User: The target is glycine cleavage system H protein: MAEEYEVRITLYYTKEDTWARVMTDGTVRVGITDFAQKMLKEIVFVELPEVGSEVKQMQPFASAESIKSVSDIYSPISGKVKEVNANVIDEPSIINRDPYDAGWLVVIEPTKLEEELNNLLNADAYKALIKEKNR

The starting binder is a nanobody: DVQLVESGGGLVQAGGSLRLSCAASGFTINSYTMYWGRQAPGKGREWVSGILRGTGKTAYASSVKGRFTISRDNAKNTLYLQMNNLKPEDTALYYCAKRDLGVPGGLYWGQGTQVTVSS

In silico complex, binder last:
Amino acid sequence: MAEEYEVRITLYYTKEDTWARVMTDGTVRVGITDFAQKMLKEIVFVELPEVGSEVKQMQPFASAESIKSVSDIYSPISGKVKEVNANVIDEPSIINRDPYDAGWLVVIEPTKLEEELNNLLNADAYKALIKEKNR
Amino acid sequence: DVQLVESGGGLVQAGGSLRLSCAASGFTINSYTMYWGRQAPGKGREWVSGILRGTGKTAYASSVKGRFTISRDNAKNTLYLQMNNLKPEDTALYYCAKRDLGVPGGLYWGQGTQVTVSS
């Protein structure tokens, strides 16, 4: 019970522990997984890209800092940043409490959505992956 | 070319204060998130403090919060770390860094300045 990591069945995932939610308007909401925030522990600092920035699938676009490490955050999809979550910049601990809803990081206007979704993991594949990472 | 030059280190008694400086060249300091890190002998480098590009929002490692203050002077293109109430465990080589989000592990570190806190 205590070491369980939540994985939402409706999301896409990267092996770098980011999630992607495809929204009804074709944009993609992005955050880090419950596994990632638990591995980081208390997040004290988040840097997000500027609105209008170009991002590329599987490349770093943001960062999170805990008391012990600086972690790159990799984009699950290529496109242009449409929106950033100012709340998590102001209060990074939101990510620890609610990584999948209030703790989202950016919204991306994708450029290659159908193609790039094929490179992402579904929930079952991601669950298998984090079991291997978890020693 | 990007260059970061730290200064202001030295020997100080426990309870004392030092102000570190990091002179930046080759980029505008306000356009990048900047960090201070430190490395004690025989240990890995640890993050100490950061200041966000633009807004200037700051954050601190719990071990230094309330004692250290990060700041920048955009006109001088210089980052500072004010260190108060220094403790022997603060002894380390202190580095500033420029954060580059577009590059994996993208941190550009300076050469460092030594801080030694005697008991």

Where do they meet?

Model: All structures and binding effects here are computed estimates, untested by experiment. Numbering is sequential along each chain, with no antibody scheme.

The site lies mostly on target strands, where Phe45 and Val70 sit among acidic side chains. In the binder's CDR1, Thr33 and Tyr35 hydrogen-bond to target Glu47 and Glu65, respectively. CDR2 covers target Phe45 and Glu47 and reaches the helical Ile89 and Asp90. CDR3 meets target Pro60 through Ser63 and Asp72, while the binder's framework Trp47 rests on target Val44, Glu65 and Val70. Each trial is compared with its parent, the best design so far.

User: Should the R53K+R99W+P104V variant bind worse than the parent?

Model: Yes, it is predicted to bind far worse. In the parent, binder Arg53 in CDR2 forms salt bridges with target Glu47 and Glu50 and hydrogen-bonds to the Leu48 backbone. In CDR3, Arg99 pairs with target Asp72, and Pro104 lies against target Pro60. The variant has no reliable pose. Lost charge pairing may contribute, but no single substitution can be blamed.

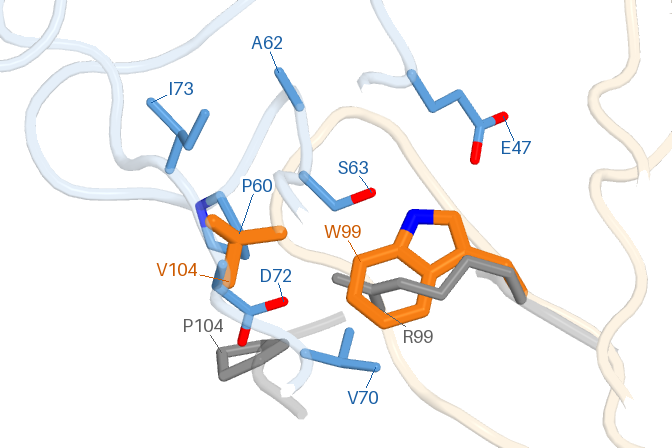
R99W and P104V overlaid on the parent's pose near target Pro60 and Asp72, with old side chains gray, new ones orange and target residues blue. The close-ups each come from a single predicted structure, whose polar contacts are dashed; the text follows the consensus of the predictions, so the two can differ.

User: Is T33K worse at binding than the parent?

Model: Yes, far worse in the prediction. Binder Thr33 fits against target Phe45 and Glu47 and hydrogen-bonds to the latter. With lysine there, the binder cannot be placed with confidence. A positive charge near glutamate looks attractive, but this spot probably lacks room for a long side chain.

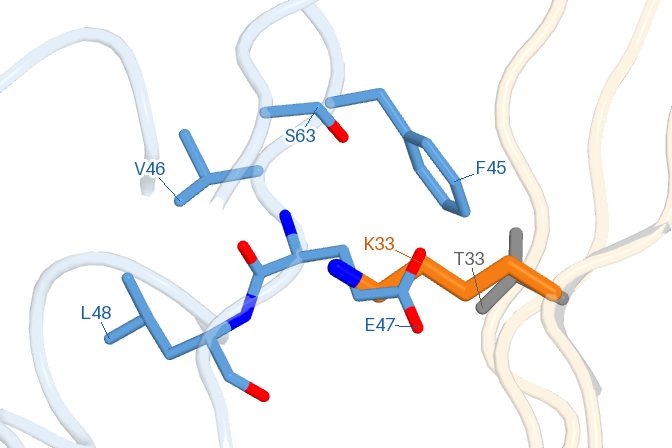
T33K overlaid on the parent's pose beside target Phe45 and Glu47.

User: Would L52Y strengthen the binder's grip?

Model: No, predicted binding stays roughly where it is, so the parent stays. Leu52 in CDR2 touches target Phe45 and Glu47. Tyrosine keeps both and reaches target Ile89, while binder Trp47 loses contact with target Val70. The gain and loss may offset each other.

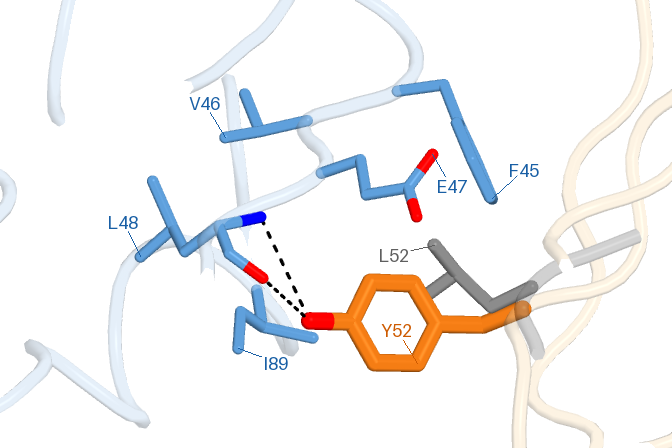
L52Y beside target Phe45, Glu47 and Ile89.

User: Is R53H+A59T+R99H a favorable change?

Model: No, it is computed to be strongly unfavorable, and no dependable pose emerges. The binder's arginines pair with target Glu47, Glu50 and Asp72, and its Ala59 in CDR2 sits against target Phe45. Histidine is shorter and mostly uncharged at neutral pH, so it probably replaces those salt bridges poorly. Threonine could also crowd the phenylalanine, though the effects cannot be separated.

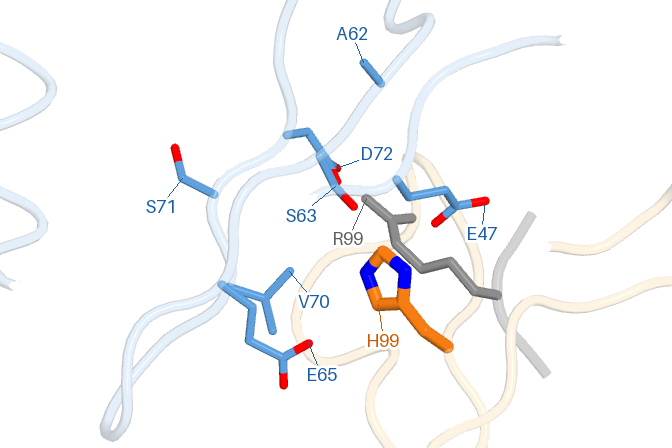
R99H near target Val70 and Asp72.

User: Briefly: R99K and binding?

Model: It improves predicted binding, and this variant becomes the parent. Both arginine and lysine at this CDR3 position form a salt bridge with target Asp72. Lysine's compact charged tip may fit better, but the contacts do not explain the gain.

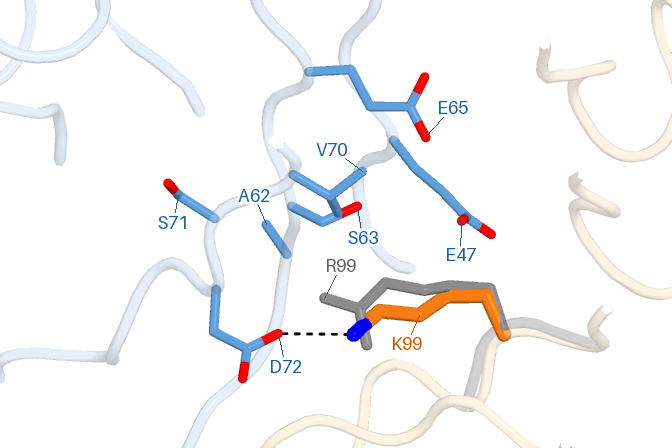
R99K near target Ser63, Val70 and Asp72.

User: I only have budget for variants that improve binding. Does Y35F+R53K+P104R qualify?

Model: It doesn't; expected binding falls sharply. Binder Tyr35 touches target Phe45 and Glu65, and phenylalanine lacks the hydroxyl that bonds to that glutamate. The other substitutions alter binder Arg53, with its links to target Glu47, Leu48 and Glu50, and replace the rigid proline against target Pro60. With no trustworthy pose, any of them could be responsible.

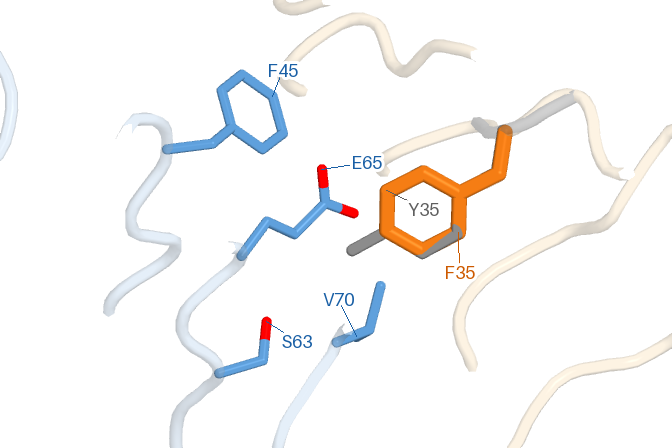
Y35F overlaid on the parent's pose near target Phe45 and Glu65.

User: Should T33K+K57Y bind worse than the parent?

Model: Yes, it is predicted to be far worse, and its placement is uncertain. It replaces binder Thr33, against target Phe45 and Glu47, and Lys57 in CDR2, which hydrogen-bonds to the backbone of target Ile89. T33K alone is already damaging in the starting design, so this says little about K57Y.

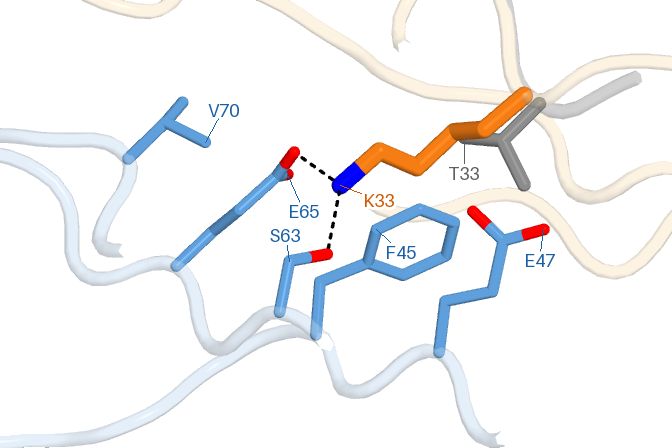
T33K among target Phe45, Glu47 and Ser63.

User: Is Y35K worse at binding than the parent?

Model: No, it is modeled as about equivalent, and it is not carried forward. Binder Tyr35 lies against target Phe45 and Glu65 and hydrogen-bonds to the glutamate. Lysine gives up the phenylalanine contact but forms a salt bridge with that same glutamate, plausibly an even trade of packing for charge pairing.

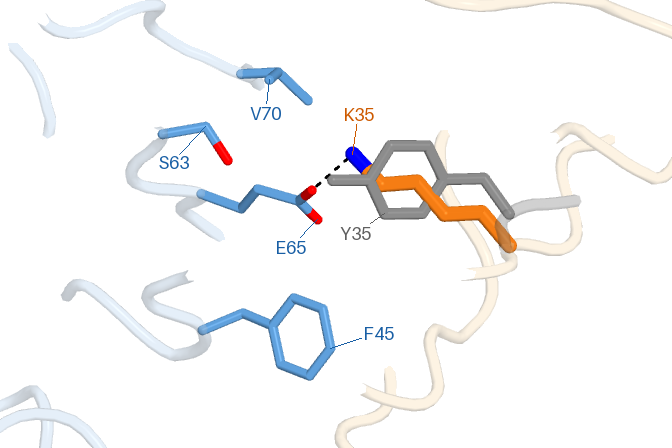
Y35K beside target Phe45 and Glu65.

User: Would L52A+R53D strengthen the grip?

Model: No, it greatly weakens the predicted grip, leaving no convincing pose. Alanine trims the CDR2 leucine that covers target Phe45 and Glu47. Aspartate puts a negative charge where binder Arg53 pairs with target Glu47 and Glu50. Both lost packing and repulsion are plausible causes.

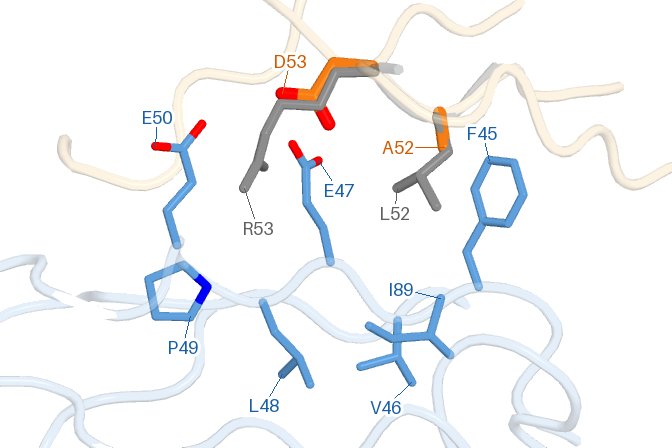
L52A and R53D near target Phe45, Glu47 and Glu50.

User: Is L52Y+G56D favorable for binding?

Model: Yes, the prediction is favorable, and both CDR2 substitutions enter the parent. Binder Tyr52 keeps leucine's contacts with target Phe45 and Glu47, adds Ile89, and hydrogen-bonds to the target's Leu48 backbone. Binder position 56 has no steady target contact before or after. The new hydrogen bond may help, but the earlier L52Y variant lacks it and is neutral, so the gain may depend on binder Asp56 or Lys99.

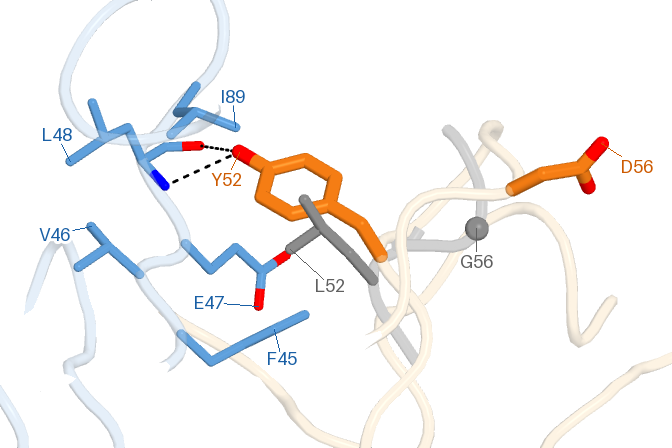
L52Y and G56D with target Phe45, Glu47, Leu48 and Ile89.

User: Briefly: Y52L+K99R and binding?

Model: It severely impairs computed binding. Binder Leu52 still touches target Phe45 and Glu47, but the contact with target Ile89 and the bond to the Leu48 backbone disappear. Binder Arg99 keeps the salt bridge to target Asp72. The visible losses are at position 52, yet either reversal could matter, and the retained Asp56 does not make up for them.

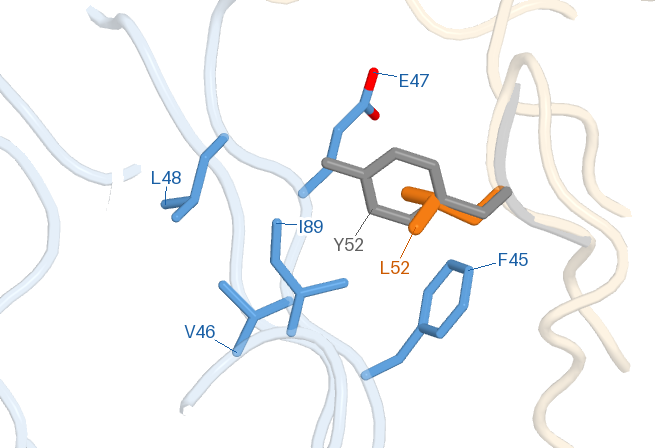
Y52L beside target Phe45, Leu48 and Ile89.

User: Does T28I+Y32A+Y35K qualify for a budget limited to improvements?

Model: It qualifies; predicted binding goes up, and all three CDR1 substitutions join the parent. Binder positions 28 and 32 make no consistent target contact in either design. Binder Lys35 replaces tyrosine's hydrogen bond to target Glu65 with a salt bridge. Meanwhile, binder Trp47 leaves target Val70, settles against Ile67 in a target loop, and forms a backbone-to-backbone hydrogen bond with it. That rearrangement may help, but this trial cannot assign it to one substitution.

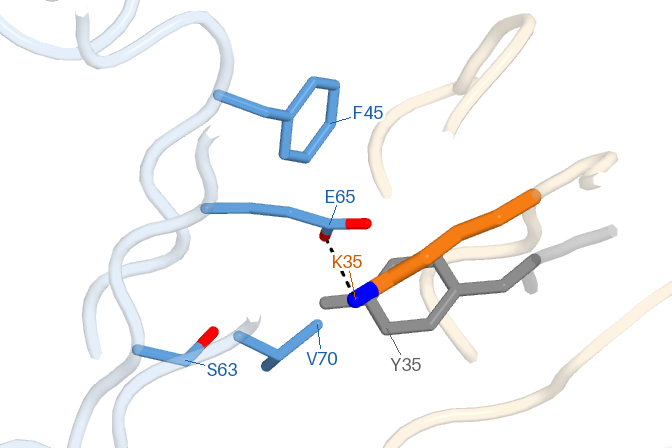
Y35K near target Phe45, Glu65 and Val70.

User: Should K99R alone bind worse than this parent?

Model: Yes, it is expected to bind far worse. Arginine retains the salt bridge with target Asp72, and binder Lys57 even gains a hydrogen bond to the backbone of target Asp90. These contacts do not account for the drop, but single substitutions in both directions now favor lysine.

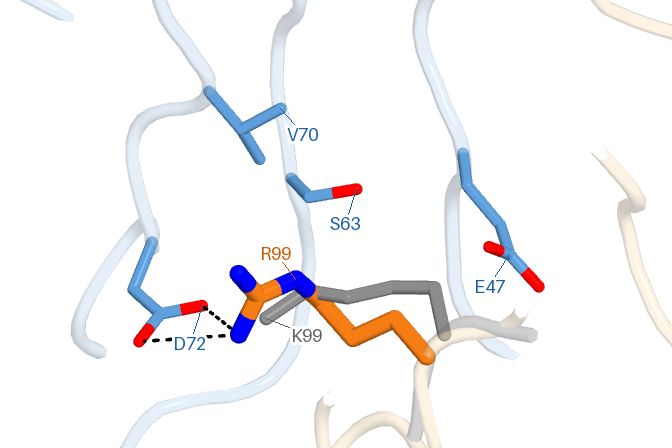
K99R near target Val70 and Asp72.

User: Is K35Y worse at binding than the parent?

Model: Yes, the prediction is far worse. Tyrosine touches target Phe45 but exchanges the salt bridge with target Glu65 for a hydrogen bond. Binder Trp47 loses its packing against target Ile67, binder Lys57 trades its salt bridge with target Asp90 for a backbone hydrogen bond, and binder Leu107 gains contact with target Val70. The lost charge pairs and loop contact probably outweigh the additions. Lysine clearly matters in this parent although Y35K is neutral earlier, which suggests that its value depends on the intervening substitutions.

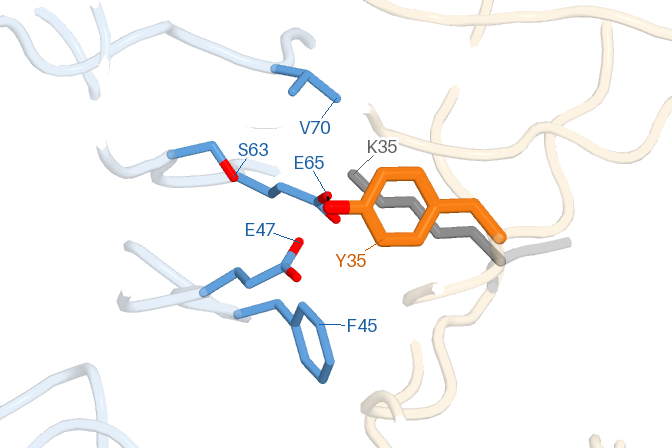
K35Y beside target Phe45, Glu65 and Val70.

User: Would G102W strengthen the grip?

Model: Yes, it strengthens modeled binding and is kept. Gly102 in CDR3 only grazes target Pro60, whereas tryptophan lies against target Pro49, Ser53, Val55 and Phe61. Its broad ring probably buries a largely nonpolar patch that glycine cannot reach. Binder Leu107 also gains contact with target Val70, and binder Arg53 gains packing against target Glu47 while losing its salt bridge to Glu50.

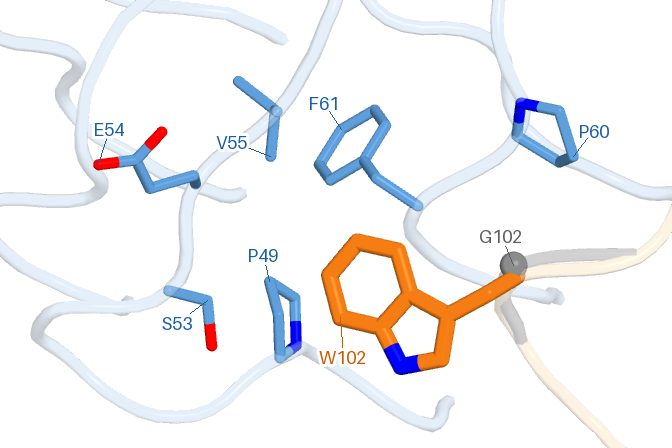
G102W with target Pro49, Ser53, Val55 and Phe61.

User: Which design is best overall?

Model: The design carrying T28I+Y32A+Y35K+L52Y+G56D+R99K+G102W is predicted to bind far better than the start, with a confidently modeled interface.

Its sequence is: DVQLVESGGGLVQAGGSLRLSCAASGFIINSATMKWGRQAPGKGREWVSGIYRGTDKTAYASSVKGRFTISRDNAKNTLYLQMNNLKPEDTALYYCAKKDLWVPGGLYWGQGTQVTVSS

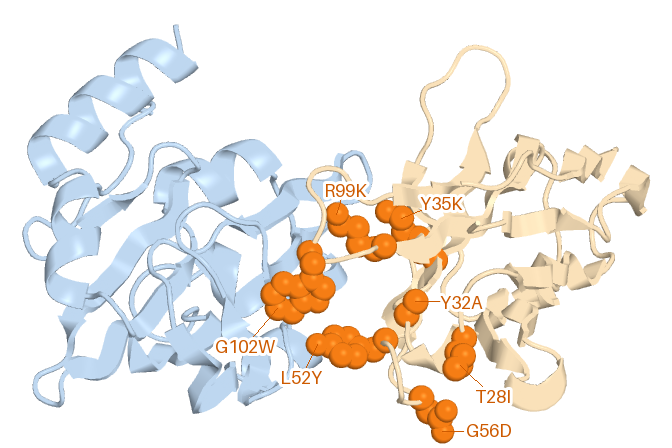
The final complex, with the target pale blue, the binder pale orange and side chains that differ from the start as orange spheres.

User: What does this target want from a binder?

Model: The predictions favor well-placed positive charges facing the target's acids: binder Lys35 at target Glu65, Arg53 at Glu47, Lys57 at Asp90 and Lys99 at Asp72. Charge alone is insufficient, since lysine beats arginine at position 99, and its advantage at position 35 depends on the rest of the binder.

They also favor close packing around those charges. The binder's small Thr33 and Ala59 and aromatic Tyr52 cover target Phe45, with the tyrosine's benefit seen only alongside other substitutions. Binder Trp47 meets target Ile67, and binder Leu101 and the large Trp102 cover the area around target Phe61.

They argue against lysine at binder position 33 and against restoring Arg99 or, in the later designs, Tyr35. Keeping binder Arg53 and Pro104 is prudent, because every variant replacing either is predicted to bind far worse, although each also carries other substitutions.